Researcher: The target is a DUF6881 domain-containing protein from Jatrophihabitans sp. GAS493, possibly a single domain of it: MPIVPVHFIAHWHHDDPNDPIRIYEEVGDDRTELRKVEEFRDGTLARADSINDGPTSLTWEPMPDIVEIEDQPDFSVELISAEQFEATWTQASDPVL

The starting antibody Fv, numbered sequentially along each chain, is: VH: EVQLQESGTELVKPGASVKISCKASGYTTSLVYDHWVKQRPEQGLEWIGYIYENYDTTKYNEKFKVKATLTADQSSSTAYMQLNSLTSEDSAVYFCKRYSYFRPPLEYWGQGTTLTVSS VL: DIELTQSPSSLSASLGGKVTITCKASQDIGGHFGWYQHKPGKGPRLLIHYTSRLTPGIPSRFRGSGSGRDYSFSISNLEGGDIATYYCLQARSGTTFGGGTKLEIK

This is the structural model for those sequences.
């Protein structure tokens, strides 16, 4: 049976420009982090998958449940479609600097 | 930059208890798991357990389930490990490690706490 | 609980050479597997995570591979700075370290 990933945005509420404000997640049904995009307050995007990373990288431990993330005072979670995730993923690869 | 500061070196007597601290400095992140690791030269590294700082959810290596108690104070960003009924086998260096799901680098280590249990 | 059997317990190798260390898990760990370098007086240093991913800043002469229960780690072009003890670990359920491999370079 194919794995059907879950996609969501973890919105991280803080004032530090060095941490992302949104983390776009693609997570497998075994809670393996498959891909992510981090969005910073200045609009900068950083992404990672199992092959490529950069200023960010995937967790190697199973991800927390969405309920666990939502219970954090600094986080809220928004479920998104695979298409919404893919659009952001593609956007993160486009700037060449 | 996040740094983990462990409590200082301890010299204690057999049968006593000790509480080792691990304080994060920098700014506090959520979704943090604090792990504890025992290091003895001839025994290598042994994982003791972790605590999910926000809800005191713990998981222990079975070997340490009676010996160690993990707690945390989220407001001070400090994790604690209490070791009970100390014997010479507990003499070791103890490391805390913080794993953060959303803050690269994902893993931070303390400097180590040397515990000596003198007979 | 998951046990790791790491081999060998010690190695001696020459500068510029290559070494390989293996680790076998007591059950399938789904690739949640890493390799640490530990030098006396310092905290452990994560070299490889999720089986084969290099931690940022780690040179590509360090390599990891494996699947299921069977995992392997190699260091090519050995340098004096590679003298250390190396540990495999799993993170599928808690954390378990292998017994360690002391590497000496002659």
């Amino acid at each position: 049976m194919p794995i059907v990933p879950v996609h969501f945005i973890a919105h991280w509420h803080h004032d530090d420009p060095n941490d992302p404000i949104r983390i776009y997640e693609e997570v497998g049904d075994d809670r393996t982090e498959l891909r992510k995009v981090e969005e910073f307050r200045d609009g900068t995007l950083a992404r990672a998958d199992s092959i490529n990373d950069g200023p960010t990288s995937l967790t190697w431990e199973p991800m927390p449940d969405i309920v666990e993330i939502e219970d954090q005072p600094d986080f809220s979670v928004e479920l998104i479609s695979a298409e919404q995730f893919e659009a952001t993923w593609t956007q993160a690869s486009d700037p060449v600097l | 930059e996040v740094q983990l500061q462990e409590s200082g070196t301890e010299l204690v007597k057999p049968g006593a208890s000790v509480k080792i601290s691990c304080k994060a400095s920098g700014y506090t992140t959520s979704l943090v798991y604090d792990h504890w690791v025992k290091q003895r030269p001839e025994q290598g590294l042994e994982w003791i357990g972790y605590i999910y700082e926000n809800y005191d959810t713990t998981k222990y290596n079975e070997k340490f389930k009676v010996k160690a108690t993990l707690t945390a104070d989220q407001s001070s960003s400090t994790a604690y490990m209490q070791l009970n009924s100390l014997t010479s086998e507990d003499s070791a260096v103890y490391f805390c490690k913080r794993y953060s799901y959303f803050r690269p680098p994902l893993e931070y280590w303390g400097q180590g706490t040397t515990l000596t249990v003198s007979s | 609980d998951i046990e790791l059997t790491q081999s060998p317990s010690s190695l001696s190798a020459s500068l510029g050479g290559k070494v390989t260390i293996t680790c076998k898990a007591s059950q399938d760990i789904g690739g949640h597997f890493g390799w640490y370098q530990h030098k006396p007086g310092k905290g452990p240093r994560l070299l490889i995570h999720y089986t084969s991913r290099l931690t940022p800043g780690i040179p590509s002469r360090f390599r990891g591979s494996g699947s299921g229960r069977d995992y392997s780690f190699s260091i090519s072009n050995l340098e004096g700075g590679d003298i250390a003890t190396y540990y495999c670990l799993q993170a599928r359920s808690g954390t378990t370290f292998g017994g360690g491999t002391k590497l000496e370079i002659k």

Modeller: All structures and effects here are computed by a structure prediction model, with no binding measurements behind them.

Researcher: The first step pairs heavy-chain S30H and N54M. The serine rests on target F75, and the asparagine hydrogen-bonds to target Q72. What happens?

Modeller: Predicted binding is unchanged, so neither is kept. The histidine reaches target W12 as well as F75, and the methionine lies against target D71, Q72 and P73. That packing may offset the lost hydrogen bond and contacts lost nearby.

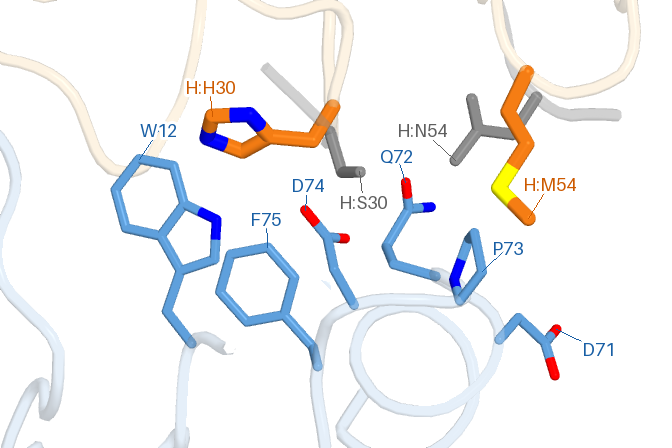
Heavy-chain S30H and N54M near target W12, Q72 and F75, with old side chains gray, new ones orange and target residues blue. Dashes in these pictures mark polar contacts in a single prediction; only those that persist from model to model count as bonds in the text.

Researcher: What about heavy-chain Y101K in CDR-H3? The tyrosine covers target T59 and E61 through P64, hydrogen-bonding to the P62 backbone.

Modeller: It is predicted to be neutral and is dropped. Lysine keeps only the target P64 contact, though its charge may compensate on this acidic surface.

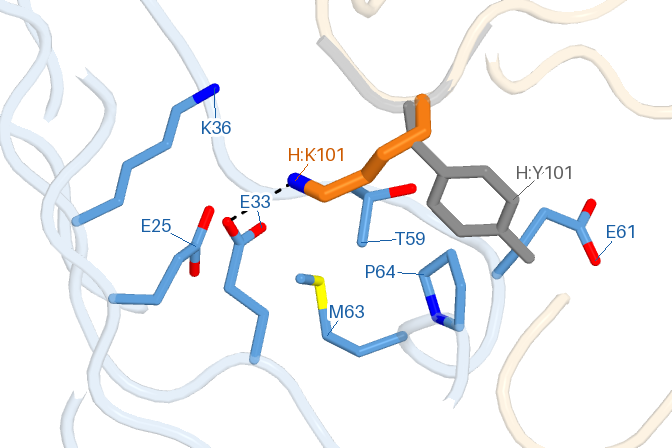
Heavy-chain Y101K near target E61, M63 and P64.

Researcher: Next come heavy-chain H35T and light-chain R53L. The histidine grazes target E61; the arginine touches target L58 and hydrogen-bonds to the target S50 backbone.

Modeller: Predicted binding is unchanged, and the starting design stays. Threonine still grazes E61, while leucine only brushes target I51 and D53. A new salt bridge from heavy-chain K97 to E61 may balance the losses.

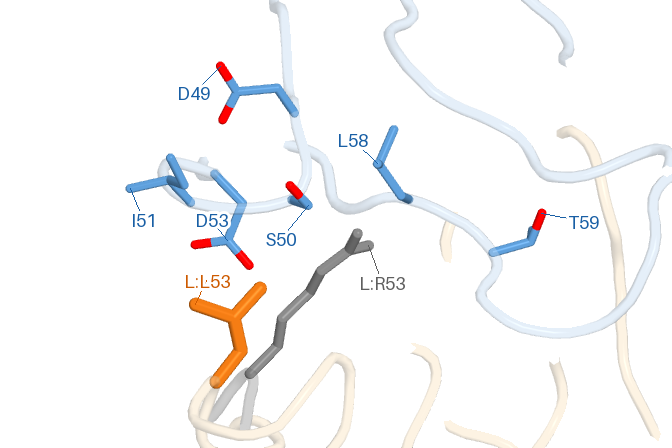
Light-chain R53L near target S50, I51, D53 and L58.

Researcher: And heavy-chain S30P, replacing the serine against target F75?

Modeller: That is predicted to be neutral and is set aside. Proline touches target W12 and F75, but heavy-chain Y101 loses target E61 and P62. Position 30 seems tolerant in this background.

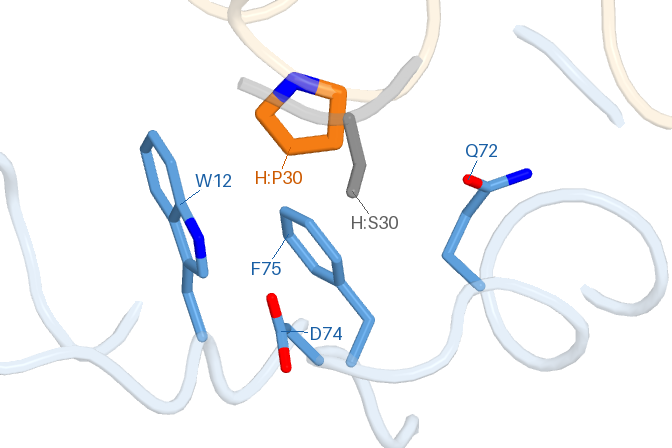
Heavy-chain S30P near target W12 and F75.

Researcher: Take heavy-chain N54G with L106F. The asparagine hydrogen-bonds to target Q72, and the CDR-H3 leucine hardly reaches target S57.

Modeller: Predicted binding is improved, making this the running best. Glycine gives up the hydrogen bond, but phenylalanine spreads across target S57, L58 and T59, and heavy-chain K97 pairs with target E61. The larger ring plausibly fills empty space, though neither mutation is tested alone.

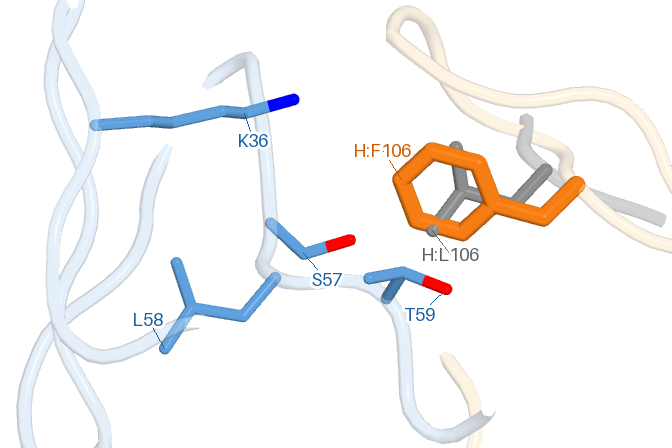
Heavy-chain L106F near target S57, L58 and T59.

Researcher: From there, consider heavy-chain Y99F and F106N with light-chain H32Y. The tyrosine hydrogen-bonds to target T59 and the W60 and E61 backbone, the phenylalanine covers target S57 to T59, and the histidine skims target T32 and W60.

Modeller: The set is predicted to be deleterious and is discarded. Light-chain Y32 gains a hydrogen bond to target T32 and packing along target W60 to P62. However, heavy-chain F99 loses the hydrogen bonds and N106 makes little contact, which probably outweighs that gain.

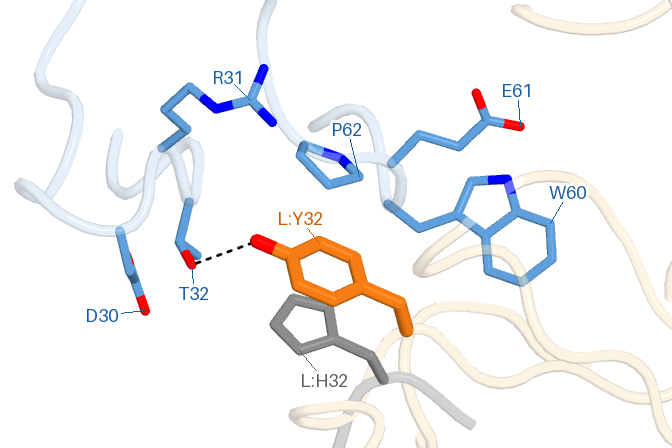
Light-chain H32Y near target T32, W60, E61 and P62.

Researcher: How does heavy-chain Y52H fare? This CDR-H2 tyrosine lies on target E68 and hydrogen-bonds to its backbone and to target Q72.

Modeller: Predicted binding is unchanged, so tyrosine stays. Histidine retains only the Q72 bond, suggesting that the E68 contacts are dispensable.

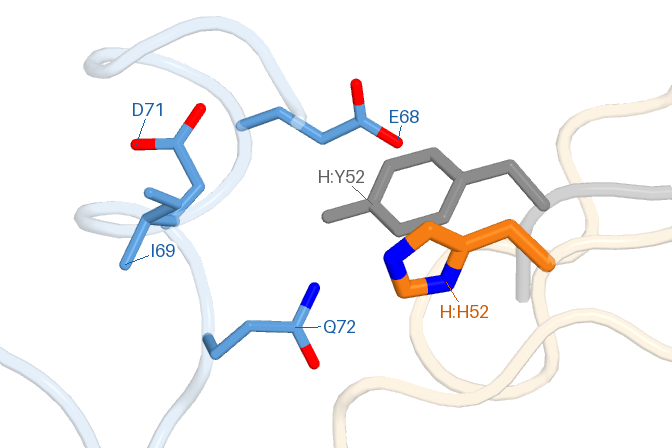
Heavy-chain Y52H near target E68 and Q72.

Researcher: Suppose heavy-chain S30H, Y99K and Y101E come together. The serine now only brushes target Q72, D74 and F75, while the tyrosines span target T59 to P64.

Modeller: Predicted binding is sharply reduced, and the set is rejected. No reliable bound arrangement emerges, so contacts cannot be read. Removing both rings and placing a carboxylate near target E61 could be responsible, but the mutations cannot be separated.

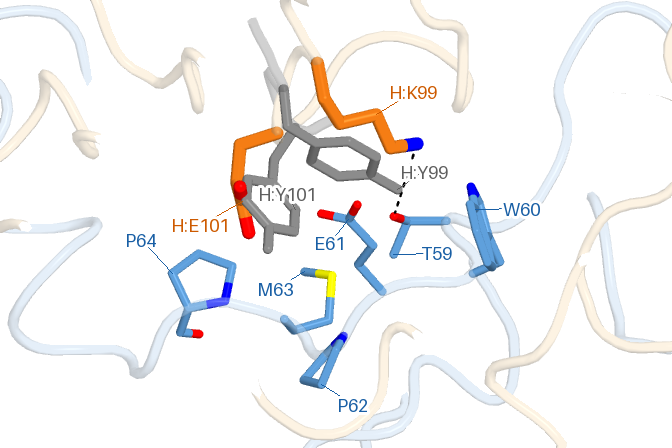
Heavy-chain Y101E and Y99K with target T59 through P64.

Researcher: What of heavy-chain Y33R in CDR-H1, where tyrosine hydrogen-bonds to target E68?

Modeller: It is predicted to be neutral and is not retained. Arginine forms a salt bridge with target E61, but heavy-chain Y52 loses its hydrogen bonds. This looks like an even exchange of polar contacts.

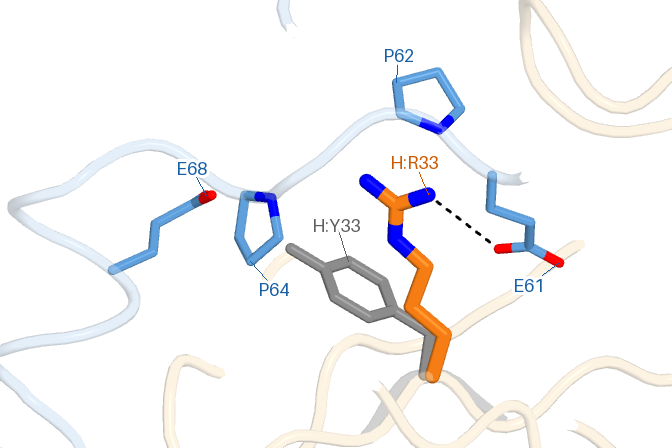
Heavy-chain Y33R near target E61 and E68.

Researcher: Now heavy-chain Y33W and R103N. The tyrosine bonds to target E68, and the CDR-H3 arginine lies against target W12, P20 and F40, with salt bridges to target D19 and E38.

Modeller: The pair is predicted to be strongly deleterious and is dropped. The complex is too uncertain to interpret. Asparagine lacks arginine's reach and charge, a plausible cause, although the bulky tryptophan may contribute.

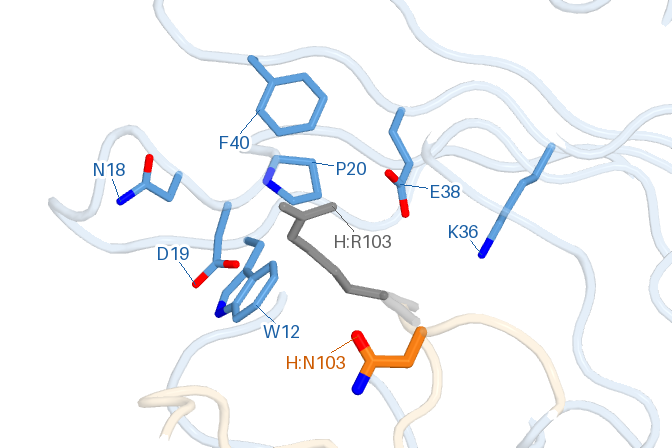
Heavy-chain R103N with target W12, D19, E38 and F40.

Researcher: Another step combines heavy-chain L31A and Y52I. The leucine touches target P64, I69 and Q72; the tyrosine bonds to target E68 and Q72.

Modeller: Predicted binding is greatly improved, and both enter the running best. Alanine sits against target F75 and isoleucine against P64. Heavy-chain Y33 now hydrogen-bonds to the target P62 backbone, and heavy-chain H35 to target E61, although some other polar contacts disappear. Smaller side chains may let the loops settle more snugly, but the credit belongs to the pair.

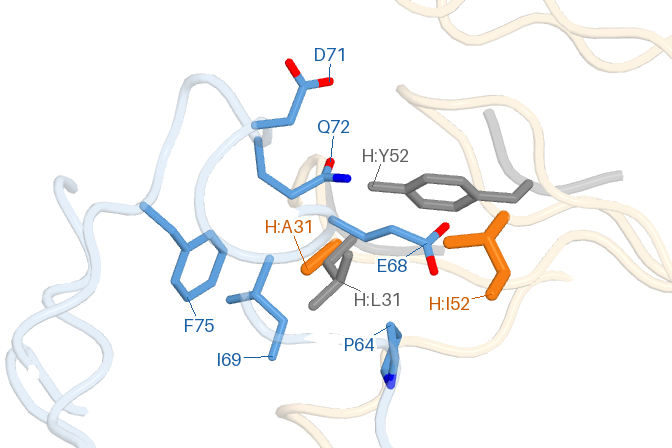
Heavy-chain L31A and Y52I near target P64, E68, Q72 and F75.

Researcher: On that design, what do heavy-chain Y27F and T29S do with light-chain G31K? The tyrosine hydrogen-bonds to target D19, the threonine touches target W12, and the glycine has no stable contact.

Modeller: Together they are predicted to be beneficial and are carried forward. Phenylalanine loses the D19 contact, serine keeps W12 and adds a hydrogen bond to target D74, and lysine bonds to the target S50 backbone. These new bonds may secure opposite edges of the interface, though their separate effects are unknown.

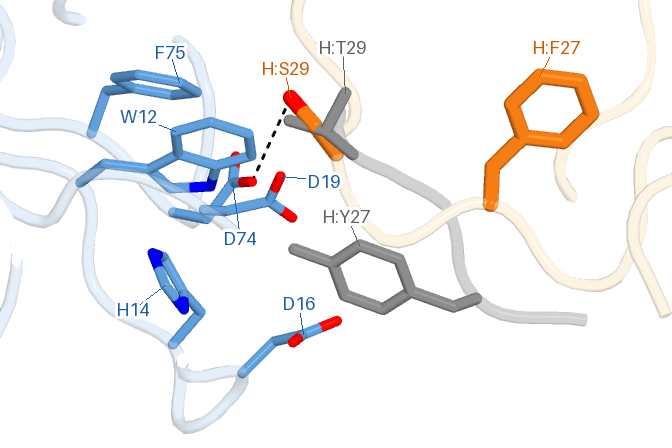
Heavy-chain T29S and Y27F near target W12, D19 and D74.

Researcher: And heavy-chain Y101H? The tyrosine now rests on target M63, P64 and I69.

Modeller: Predicted binding is greatly reduced, so tyrosine remains. Histidine keeps M63 and P64 and bonds to the target P62 backbone, but misses I69. Heavy-chain Y33 and H35 also lose their contacts around target E61 to P64. Since lysine is tolerated in the starting design, the cost may reflect this rearranged interface more than a fixed need for tyrosine.

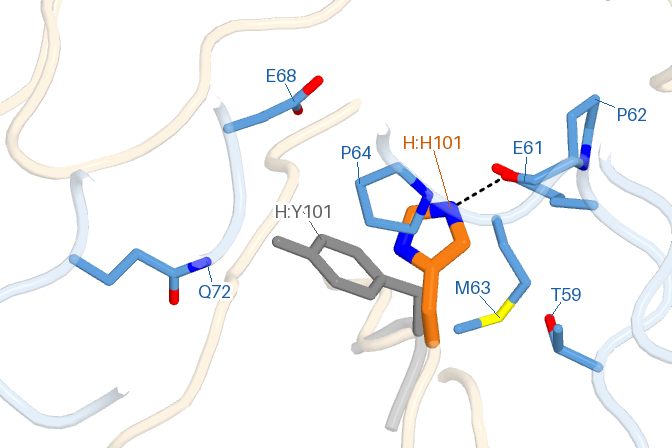
Heavy-chain Y101H near target P62, M63 and P64.

Researcher: Consider heavy-chain E53F, F102Y and R103Y. The glutamate's backbone bonds to target Q72. The phenylalanine nestles among target A10, I23, E25, M63, I69 and F75, and the arginine touches target W12 and pairs with D19.

Modeller: This is predicted to be strongly deleterious and is not kept. Heavy-chain F53 has no lasting contact, Y102 loses target E25, M63 and I69, and Y103 trades the salt bridge for packing on target P20. A hydroxyl may suit the largely hydrophobic pocket poorly, but the lost charge could matter as much.

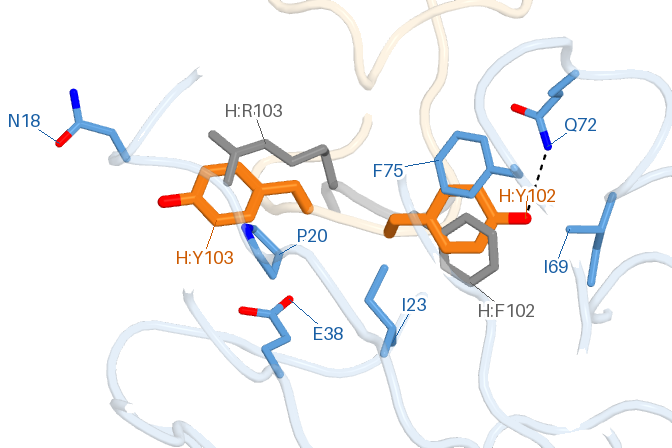
Heavy-chain F102Y and R103Y near target P20, I23, I69 and F75.

Researcher: What about light-chain F33R and R53T? The phenylalanine grazes target W60; the arginine bonds to the backbone of target D49 and S50 and forms a salt bridge with target D53.

Modeller: Predicted binding is reduced, and both are discarded. The new arginine only grazes W60, while threonine keeps just a hydrogen bond to D53. Lost anchoring may matter, but leucine at 53 appears in an earlier neutral pair, so a charge at the probably inward-facing position 33 is also suspect.

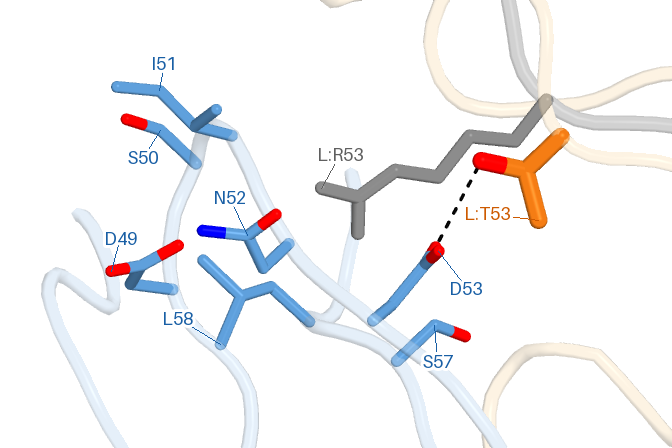
Light-chain R53T near target D49, S50 and D53.

Researcher: Then light-chain A91V, in CDR-L3, where alanine touches target W60 and E61?

Modeller: It is predicted to be beneficial and joins the running best. Valine touches the same residues, and the heavy-chain Y55 backbone gains a hydrogen bond to target D71. The extra methyl groups probably fit more closely against the tryptophan.

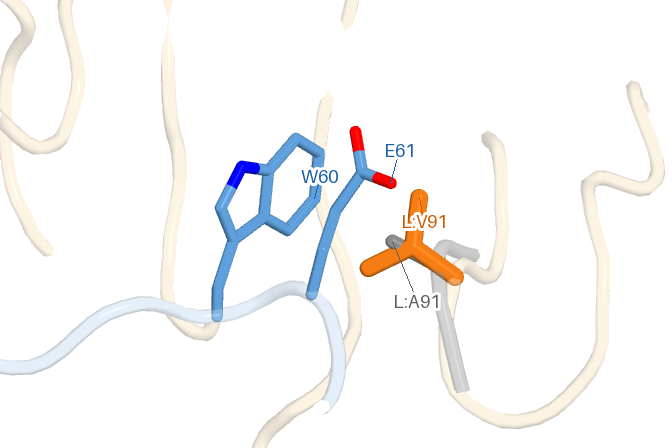
Light-chain A91V near target W60 and E61.

Researcher: And heavy-chain R103S by itself, replacing the arginine that lies on target W12 and pairs with D19?

Modeller: Predicted binding is sharply reduced, so arginine stays. Serine scarcely reaches W12, the salt bridge vanishes, and heavy-chain S29 and S30 lose contacts too. With the asparagine and tyrosine variants, this suggests that the site needs a long, positive side chain.

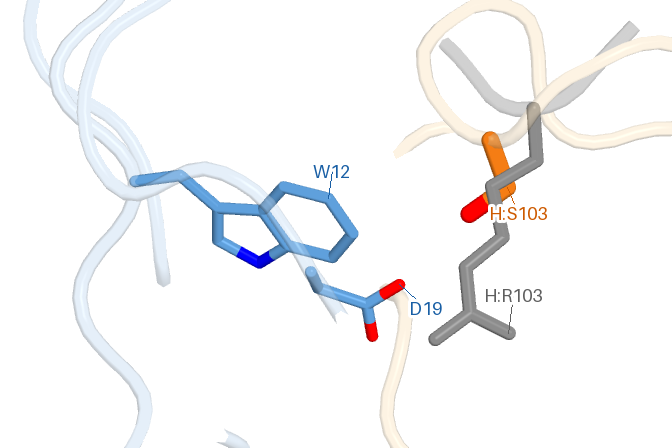
Heavy-chain R103S near target W12 and D19.

Researcher: Which design is best overall?

Modeller: The one carrying heavy-chain Y27F, T29S, L31A, Y52I, N54G and L106F with light-chain G31K and A91V. Its interface is confidently modelled, and predicted binding is greatly improved over the start: VH: EVQLQESGTELVKPGASVKISCKASGFTSSAVYDHWVKQRPEQGLEWIGYIIEGYDTTKYNEKFKVKATLTADQSSSTAYMQLNSLTSEDSAVYFCKRYSYFRPPFEYWGQGTTLTVSS VL: DIELTQSPSSLSASLGGKVTITCKASQDIGKHFGWYQHKPGKGPRLLIHYTSRLTPGIPSRFRGSGSGRDYSFSISNLEGGDIATYYCLQVRSGTTFGGGTKLEIK

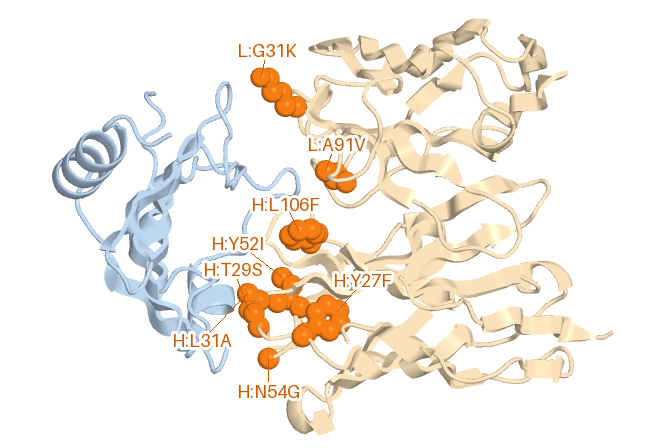
The final complex, with target pale blue, binder pale orange and side chains that differ from the start as orange spheres.

Researcher: What does this target want from a binder?

Modeller: The predictions favor hydrophobic packing surrounded by partners for the target's acidic residues. In the heavy chain, they favor arginine at 103 against target W12 and D19, phenylalanine at 102 among target I23, M63, I69 and F75, and tyrosines at 99 and 101 along target T59 to P64. Target W60 is enclosed by light-chain L46, H49, Y50, L89 and V91, with valine preferred to alanine at 91. Heavy-chain H35 and K97 engage target E61, and light-chain R53 pairs with target D53.

Smaller nonpolar residues at heavy-chain 31 and 52 are favored as a pair, as is glycine at 54 with phenylalanine at 106. The predictions most clearly disfavor replacing heavy-chain R103 with serine or Y101 with histidine. With less certainty, they advise against combinations that strip the CDR-H3 rings, add a hydroxyl at heavy-chain 102 or put negative charge near target E61.